# A helical minibinder against a restriction endonuclease S subunit

The target is restriction endonuclease subunit S from the Terrabacteria group, possibly a single domain of it: MNRMKLGEILSVKHGWAFKGEYFAEDGEQSILTPGNFFEKGGFKPNNGKERYYTGVYPKEYLCHKGDLIVAMTQQAEGLLGSTALVPENDKYLHNQRIGLITCDEKRLNKLFAYYLFMTKSVREQLERSSSGTKVKHTSPEKIYDVEVEIPDVISQQKIANLLWSVDEKIANNKAINDNLPYQSLMVA

The starting design is a 66-residue minibinder: MSRYERILEALREELRRAPDPDEVLQKLFDTIEDFVSRGILSPEEGLRKLVEAAKIRREALKRLRQ

The predicted pose of the binder on its target:
Amino acid sequence: MNRMKLGEILSVKHGWAFKGEYFAEDGEQSILTPGNFFEKGGFKPNNGKERYYTGVYPKEYLCHKGDLIVAMTQQAEGLLGSTALVPENDKYLHNQRIGLITCDEKRLNKLFAYYLFMTKSVREQLERSSSGTKVKHTSPEKIYDVEVEIPDVISQQKIANLLWSVDEKIANNKAINDNLPYQSLMVA
Amino acid sequence: MSRYERILEALREELRRAPDPDEVLQKLFDTIEDFVSRGILSPEEGLRKLVEAAKIRREALKRLRQ
Repeated sequence: MNRMKLGEILSVKHGWAFKGEYFAEDGEQSILTPGNFFEKGGFKPNNGKERYYTGVYPKEYLCHKGDLIVAMTQQAEGLLGSTALVPENDKYLHNQRIGLITCDEKRLNKLFAYYLFMTKSVREQLERSSSGTKVKHTSPEKIYDVEVEIPDVISQQKIANLLWSVDEKIANNKAINDNLPYQSLMVA
Repeated sequence: MSRYERILEALREELRRAPDPDEVLQKLFDTIEDFVSRGILSPEEGLRKLVEAAKIRREALKRLRQ
């Protein structure tokens, strides 16, 4: 187990400030918001409340399936530091309030990082360092100061894959019972 | 201490003393996985216990290298 700061093993990029004049009720790409995150982690679809974008934007802000994103602004209690995996290619735009996490794969497994941000220890550190009174927010620099104690990367892979397989099993059973699209439940 | 926590503690103690920590670790991982899949542990609780188990295994390997 190695005690370290997250800034040693990951980086966080801000998204782009999309112009409000190009927001639309329909379109091909939607803007990620904090509402796309479950408080405990996972991607939350905005079913019927998506904010589409029809303007020009730098190509680098178009997300890919499996991109690890983090909520850096809290509109609901407990949301700060929640993570999600982008569910599909070429649909979601990386908004300024959302962080894109890139892991040093030799030291931090991406799927392990997804679960690591679900822990009470990480969430409490982000909450303590957060800014604002009504709408709390964090920053890449504050995320970098989070202290963690993590196993070697091989153990991380085993742990993350085990938890992911359980989540897939739970989501599949829920889709069968609720008659919901399997893929939309598996996005976490 | 719940019945489930007693089971996990017994496996953790077995792991600490194990002549082959990897074999016992697999048993502990399988048990934690089962508890998460059955809803006995939340996914967050499962992560904490899996990380704890990996820590104990590392400590046990250091003892054996002595």

The site is largely helical and nonpolar. One stretch of the target presents Phe112, Tyr115 and the adjoining loop residue Thr119, while another presents Ile159, Leu162, Leu163 and Val166. The binder's second helix meets the latter stretch, and its third helix spans both and continues toward target Met1 and Pro151.

All structures and outcomes here are predictions of interface quality, unsupported by any experiment. Each mutant is made from the current lead, the best design up to that point, and is compared with it.

## The third helix and the target's helical face

The first edit, L50V, shortens binder Leu50, which rests against target Ile159, Leu162 and Leu163. It is expected to reduce affinity, and leucine stays. The mutant cannot be placed reliably on the target, so its contacts are unknown. Valine has less reach and is less suited to a helix, and either property could contribute.

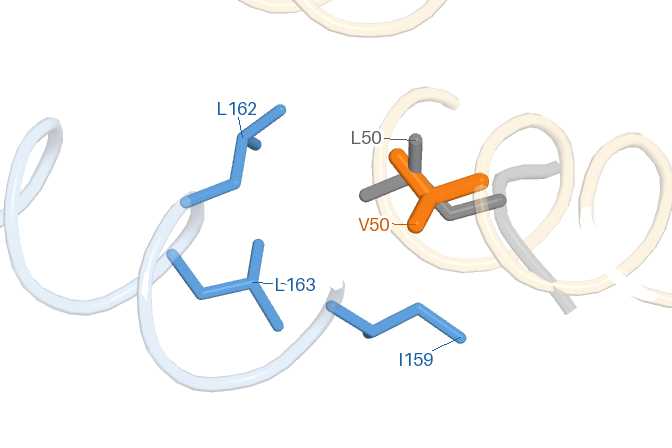
L50V beside target Ile159, Leu162 and Leu163, with the old side chain in gray, the new one in orange and target residues in blue. Here and below, any dashes link polar atoms that lie close in one sampled model; the discussion ignores those that don't recur across predictions.

E44R reverses the charge of binder Glu44, which lies against target Thr119. Reduced affinity is expected, and the edit is dropped. Again no dependable binding mode emerges. One possibility is that a positive side chain is unwelcome so near target Lys120.

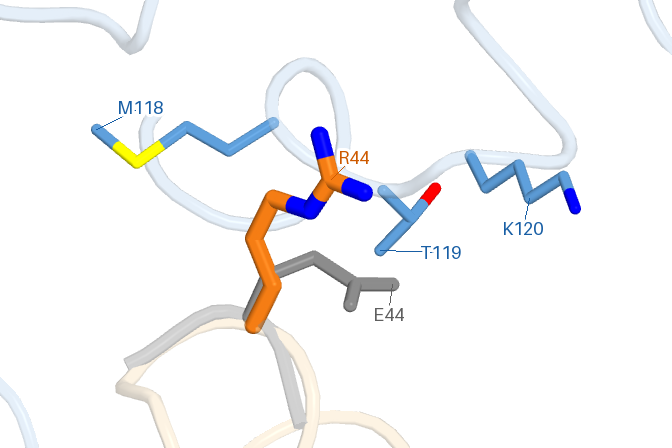
E44R near target Met118, Thr119 and Lys120.

Binder Leu47 touches target Phe112, Tyr115, Thr119 and Leu163, and L47R replaces it with a long, charged residue. This is expected to reduce affinity greatly, leaving the starting design as the current lead. The arrangement of the complex is uncertain, but burying a guanidinium group among mostly nonpolar neighbours would probably strip it of water with little compensation.

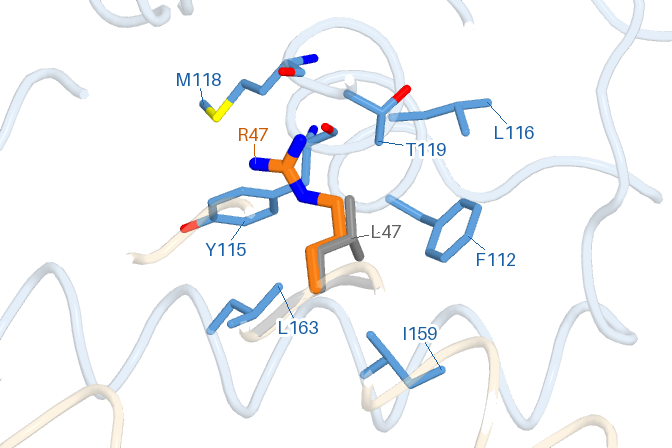
L47R, laid onto the earlier design's pose, among target Phe112, Tyr115, Thr119 and Leu163.

P43R alters the start of the third helix, where binder Pro43 only grazes target Leu163 and Asp167. The edit is expected to enhance affinity greatly, and this mutant becomes the current lead. Arg43 lies along target Tyr115, Met118 and Asp167, forms a salt bridge with that aspartate, and hydrogen-bonds to the backbone of target Lys40. The likely advantage is that both parts of arginine find partners: a surface for its hydrocarbon stem and an acid for its charged tip.

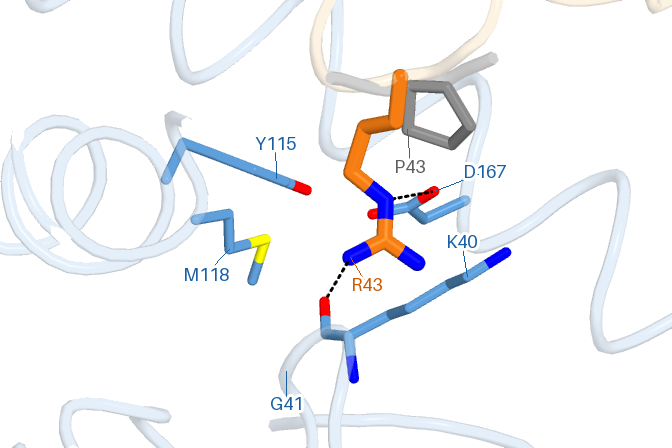
P43R with target Lys40, Tyr115, Met118 and Asp167.

Next door, E44L makes binder Glu44, still resting on target Thr119, nonpolar. The change is expected to reduce affinity and is not kept. Leu44 meets target Met118 instead, while binder Leu47 loses target Phe112 and binder Val51 loses target Pro151. Taken with E44R, this suggests that the acid itself helps to seat the helix.

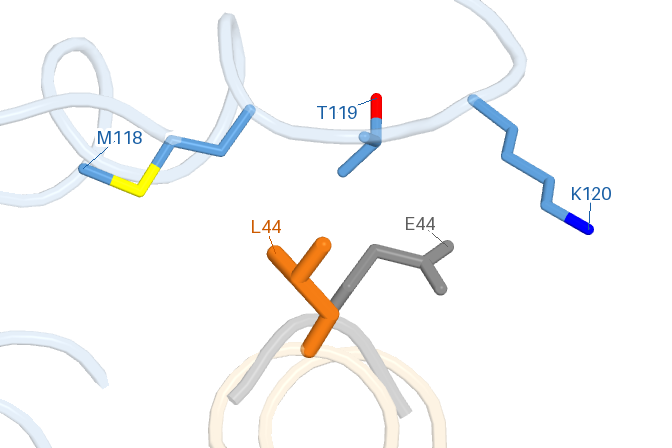
E44L near target Met118, Thr119 and Lys120.

V51F enlarges binder Val51, whose neighbours are target Met1, Phe112 and Pro151. A large reduction in affinity is expected, so valine remains. Phe51 reaches target Phe112, Leu116 and Ile159, and binder Leu47 loses its contact with Phe112. The ring may be intruding on space that the preceding helical turn needs, disturbing the fit even though its own contacts are nonpolar.

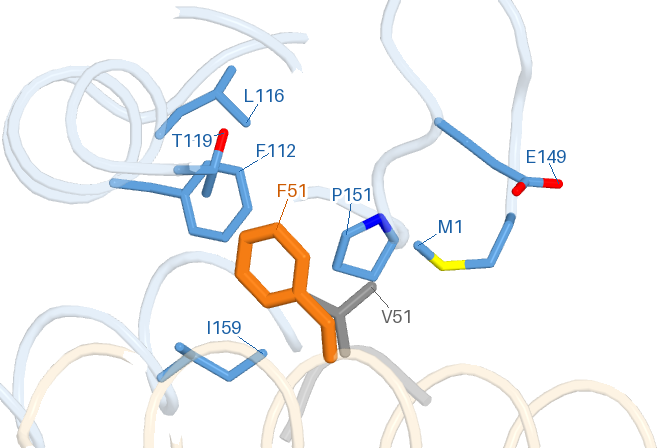
V51F among target Met1, Phe112, Leu116, Pro151 and Ile159.

The next mutant combines L47F and K55I. Binder Leu47 sits among target Phe112, Tyr115, Thr119 and Leu163, and binder Lys55 touches target Met1. Together the edits are expected to enhance affinity greatly, and both join Arg43 in the current lead.

Phe47 keeps the leucine's partners and adds target Leu116 and Ile159, while Ile55 settles against target Glu149. Elsewhere, binder Glu44 gains a hydrogen bond to the backbone of target Lys120, and binder Ala54 takes over from Val51 against target Pro151. A better-filled pocket at position 47 and nonpolar packing at 55 are both plausible causes, and this mutant cannot separate them.

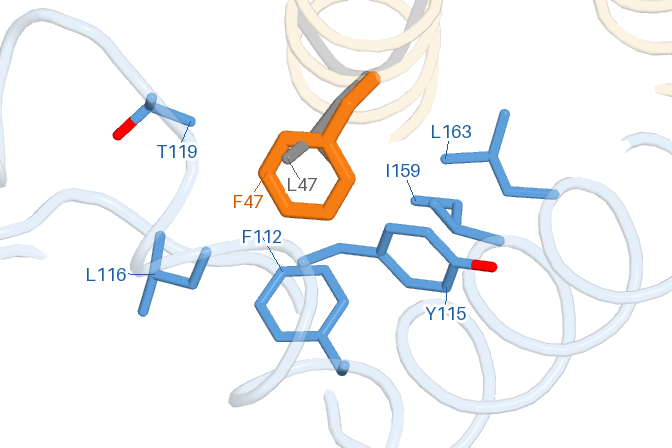
L47F among target Phe112, Tyr115, Leu116, Thr119, Ile159 and Leu163.

## The flanks at target Leu162 and Pro151

On the second helix, E33A trims binder Glu33, which leans on target Leu162. Affinity is expected to stay about the same, and the current lead stands. Ala33 still touches Leu162, binder Val36 gains target Val166, and binder Arg43 loses its packing against target Asp167. The carboxylate at position 33 appears to contribute little.

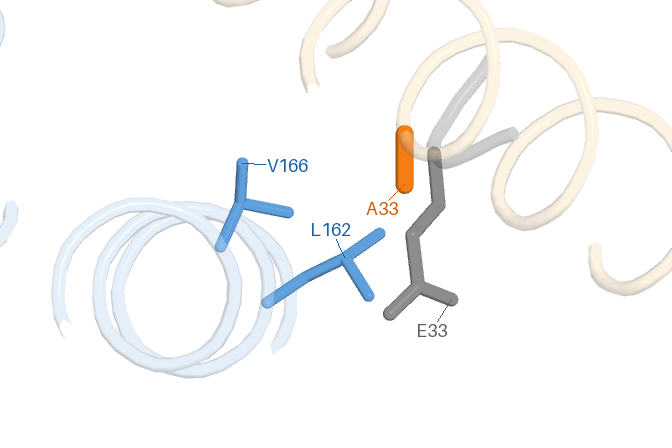
E33A beside target Leu162 and Val166.

R58E reverses the charge of binder Arg58, which both touches and hydrogen-bonds to target Asn2. It is expected to enhance affinity and is carried into the current lead. Glu58 keeps a hydrogen bond to Asn2, rests on target Pro151 and accepts a hydrogen bond from the backbone of target Asp152. Binder Ile55 adds target Ile150 and Pro151, and binder Arg57 forms a salt bridge with Asp152. This closer fit to the loop seems to outweigh the repulsion between Glu58 and the nearby aspartate side chain.

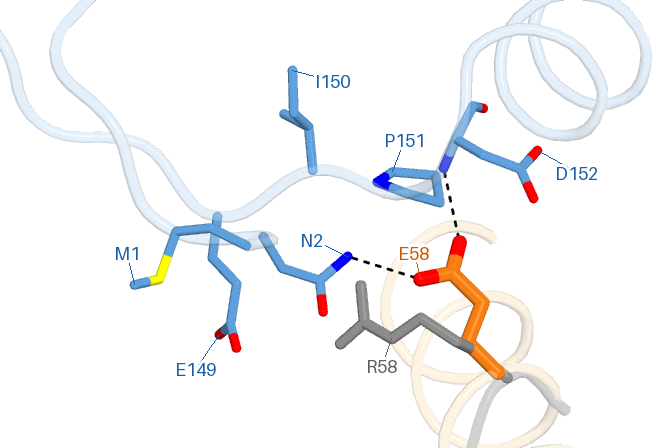
R58E with target Asn2, Ile150, Pro151 and Asp152.

## The central pocket and its surroundings

F29D and F47I together replace two binder rings. Phe29 covers target Ile159 and Leu162, while Phe47 occupies the pocket lined by target Phe112, Tyr115, Leu116, Thr119, Ile159 and Leu163. The pair is expected to reduce affinity sharply, and neither edit is retained.

Asp29 trades its nonpolar contacts for a salt bridge with target Lys158. Ile47 gains target Met118 but gives up Phe112, Leu116 and Ile159. Binder Glu33 also reaches target Val166 and pairs with target Lys169. The new salt bridges apparently cannot repay the lost hydrophobic packing, although the share due to each edit is unknown.

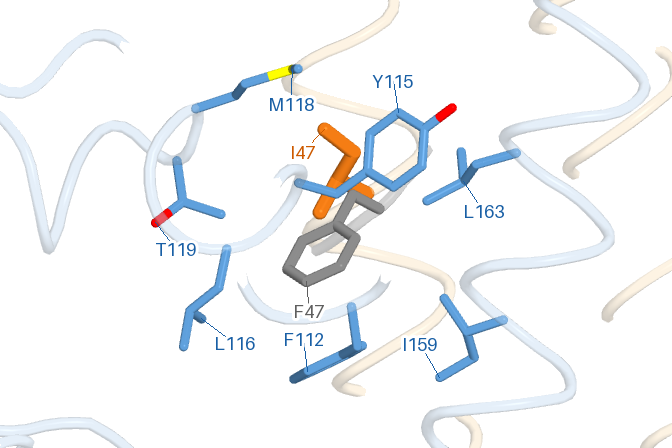
F47I among target Phe112, Tyr115, Leu116, Met118, Ile159 and Leu163.

I55L moves the branch point of binder Ile55, which lies along target Glu149, Ile150 and Pro151. No appreciable change in affinity is expected, so isoleucine stays. Leu55 keeps Glu149 and Pro151 but exchanges Ile150 for target Asn2, and binder Glu33 picks up target Val166. The loop seems to accept either shape of a nonpolar side chain this size.

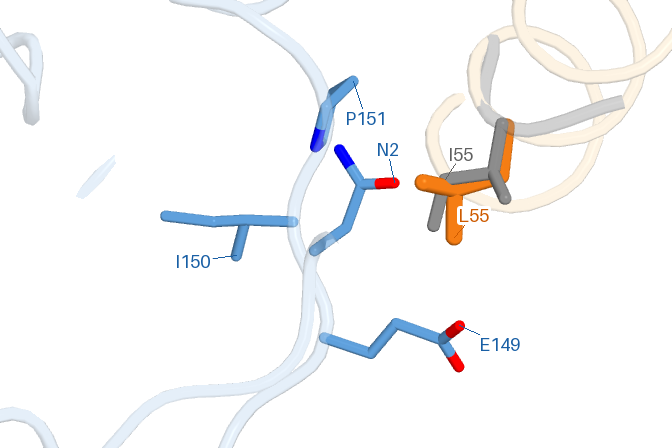
I55L beside target Asn2, Glu149, Ile150 and Pro151.

E33G removes the side chain with which binder Glu33 touches target Leu162. The edit is expected to leave affinity much as it is and is not adopted. Gly33 merely brushes target Leu162 and Val166, which suggests that even the packing at this position is dispensable.

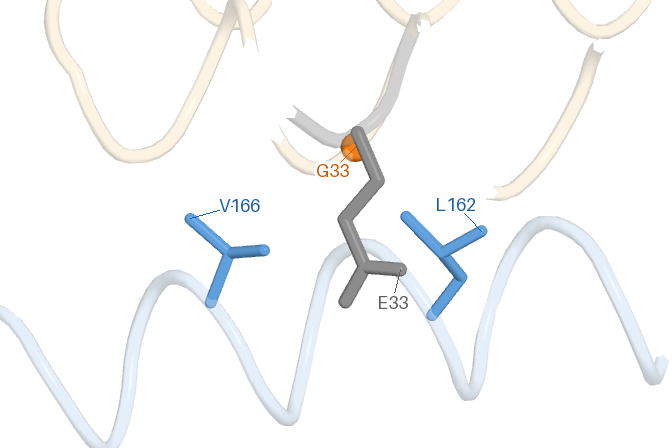
E33G beside target Leu162 and Val166.

E44D shortens binder Glu44, which now contacts target Thr119 and hydrogen-bonds to the backbone of target Lys120. Expected affinity is essentially unchanged, and glutamate is kept. Asp44 preserves the hydrogen bond without the Thr119 contact. Meanwhile, binder Glu58 gains packing against target Asp152, and binder Phe47 loses target Ile159. Since arginine and leucine both fare worse in earlier leads, the carboxylate probably matters more here than the length of the chain.

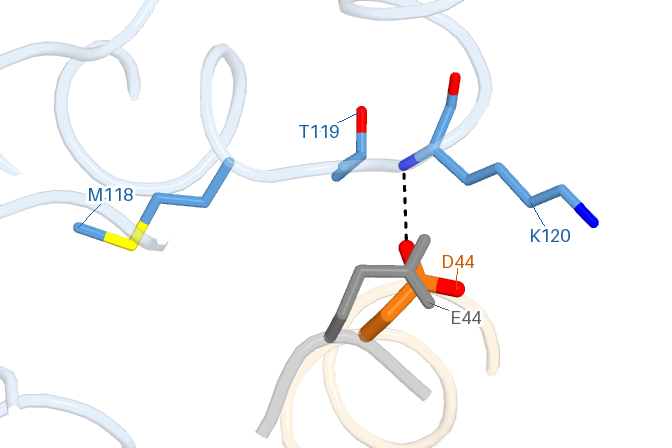
E44D near target Met118, Thr119 and Lys120.

E33Y and L50F introduce two aromatic rings, where binder Glu33 touches target Leu162 and binder Leu50 touches target Ile159, Leu162 and Leu163. The combination is expected to have little effect on affinity, and the current lead is unchanged. Tyr33 covers target Leu162 and Val166 and hydrogen-bonds to target Ser165, while binder Val36 also gains Val166. Phe50 has the same partners as the leucine. This face appears to have room for larger residues, but the contacts do not explain why the additions bring no benefit.

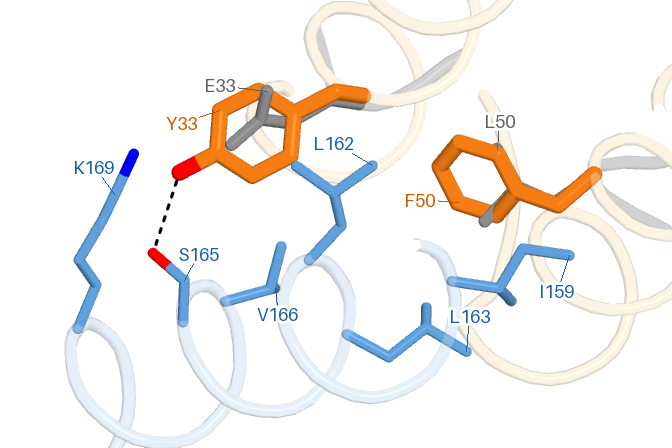
L50F and E33Y along target Ile159, Leu162, Leu163, Ser165 and Val166.

I55V takes one carbon from binder Ile55, the residue lying on target Glu149, Ile150 and Pro151. This is expected to reduce affinity, and the mutant is set aside. Val55 leaves those partners for target Met1. Binder Glu58 switches a hydrogen bond from target Asn2 to the backbone of Met1, and binder Glu33 gains target Val166. Given that leucine is tolerated, valine probably lacks the reach to stay on the loop.

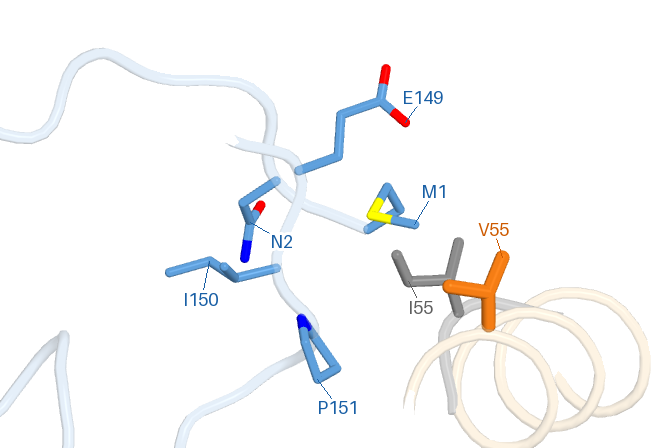
I55V with target Met1, Asn2, Glu149, Ile150 and Pro151.

F47W puts a larger ring in place of binder Phe47, which spans the pocket from target Phe112 and Tyr115 to Ile159 and Leu163. The edit is expected to reduce affinity greatly, so phenylalanine stays. No trustworthy model of the complex is obtained, but the indole may be too bulky for the space.

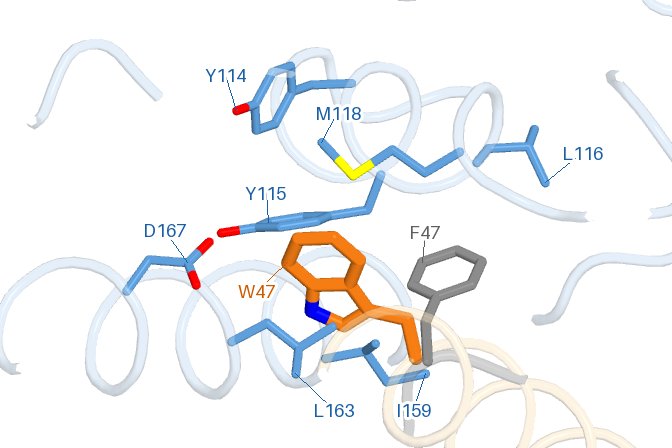
F47W, laid onto the earlier design's pose, near target Tyr115, Leu116, Met118, Ile159 and Leu163.

Another mutant pairs E33Y with A54S, changing binder Glu33 on target Leu162 and binder Ala54 on target Pro151. Affinity is expected to hold roughly steady, and neither edit is taken up. Tyr33 again covers target Leu162 and Val166, this time hydrogen-bonding to target Lys169, and binder Val36 gains Val166. Ser54 stays against Pro151. Tyrosine's changing partner suggests an exposed hydrogen bond of little value, while serine seems small enough to stand in for alanine.

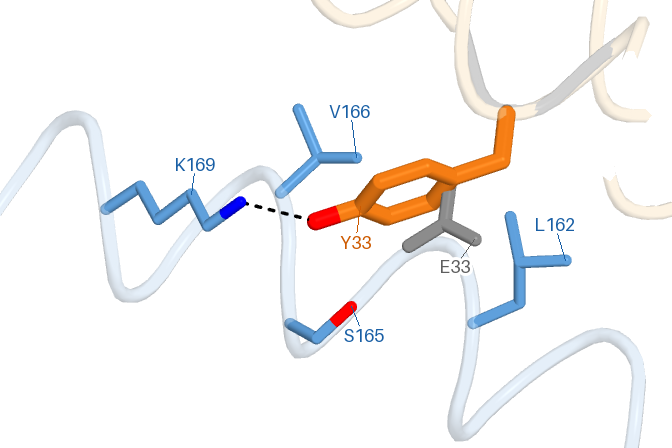
E33Y beside target Leu162, Ser165, Val166 and Lys169.

F47S substitutes a small polar residue for binder Phe47, whose ring touches target Phe112, Tyr115, Leu116, Thr119, Ile159 and Leu163. Greatly reduced affinity is expected, and the current lead is retained. The mutant's position on the target is uncertain, though serine would presumably leave most of the pocket empty.

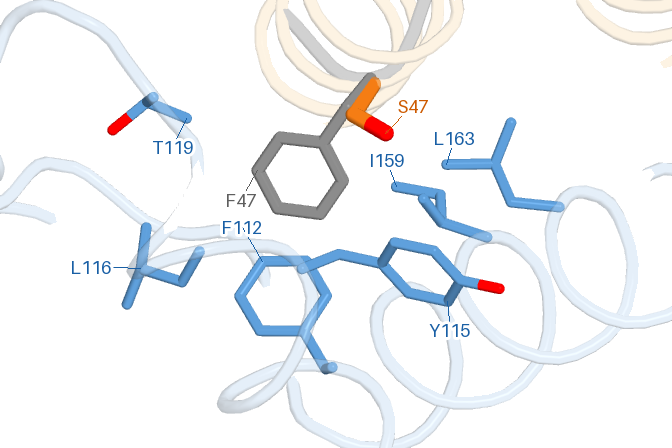
F47S, laid onto the earlier design's pose, among target Phe112, Tyr115, Leu116, Thr119, Ile159 and Leu163.

## The interface as a whole

The best design carries P43R, L47F, K55I and R58E. Its interface is predicted with confidence, and together the edits are expected to enhance affinity greatly over the starting design.

Its sequence is: MSRYERILEALREELRRAPDPDEVLQKLFDTIEDFVSRGILSREEGFRKLVEAAIIREEALKRLRQ

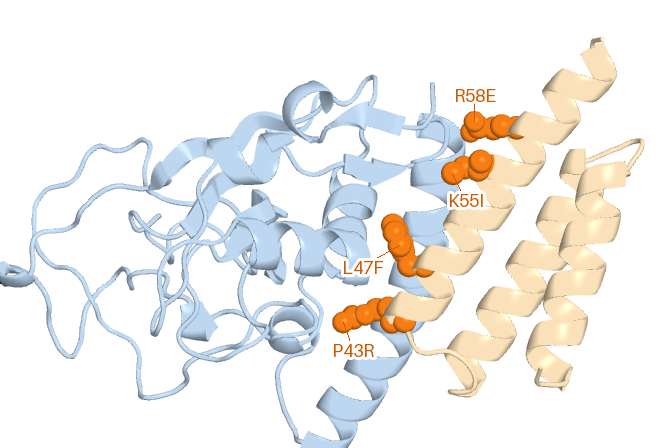
The whole final complex, with the target in pale blue, the binder in pale orange and side chains that differ from the start as orange spheres.

The predictions favor a nonpolar core of closely matched size. Binder position 47 sits at its centre, between target Phe112, Tyr115 and Leu116 on one side and Ile159 and Leu163 on the other. The best designs have phenylalanine there, and arginine, serine and tryptophan are each strongly disfavored. Binder Phe29 and Leu50 extend the core over target Ile159 and Leu162, although Phe29 is never tested alone. Position 50 appears to need more reach than valine offers, whereas position 51 does far better with valine than with phenylalanine.

Around this core, the predictions favor charged groups with specific partners. At the start of the third helix, these are an arginine at 43 facing target Asp167 and an acid at 44 facing the backbone of target Lys120. Further along, the target loop from Glu149 to Asp152 is best met by isoleucine or leucine at 55 and glutamate at 58, with binder Arg57 pairing with Asp152. Position 33 shows no clear preference among the residues tried. The changes to avoid are those that empty, crowd or charge the core, shorten positions 50 or 55 to valine, or remove the acid at 44.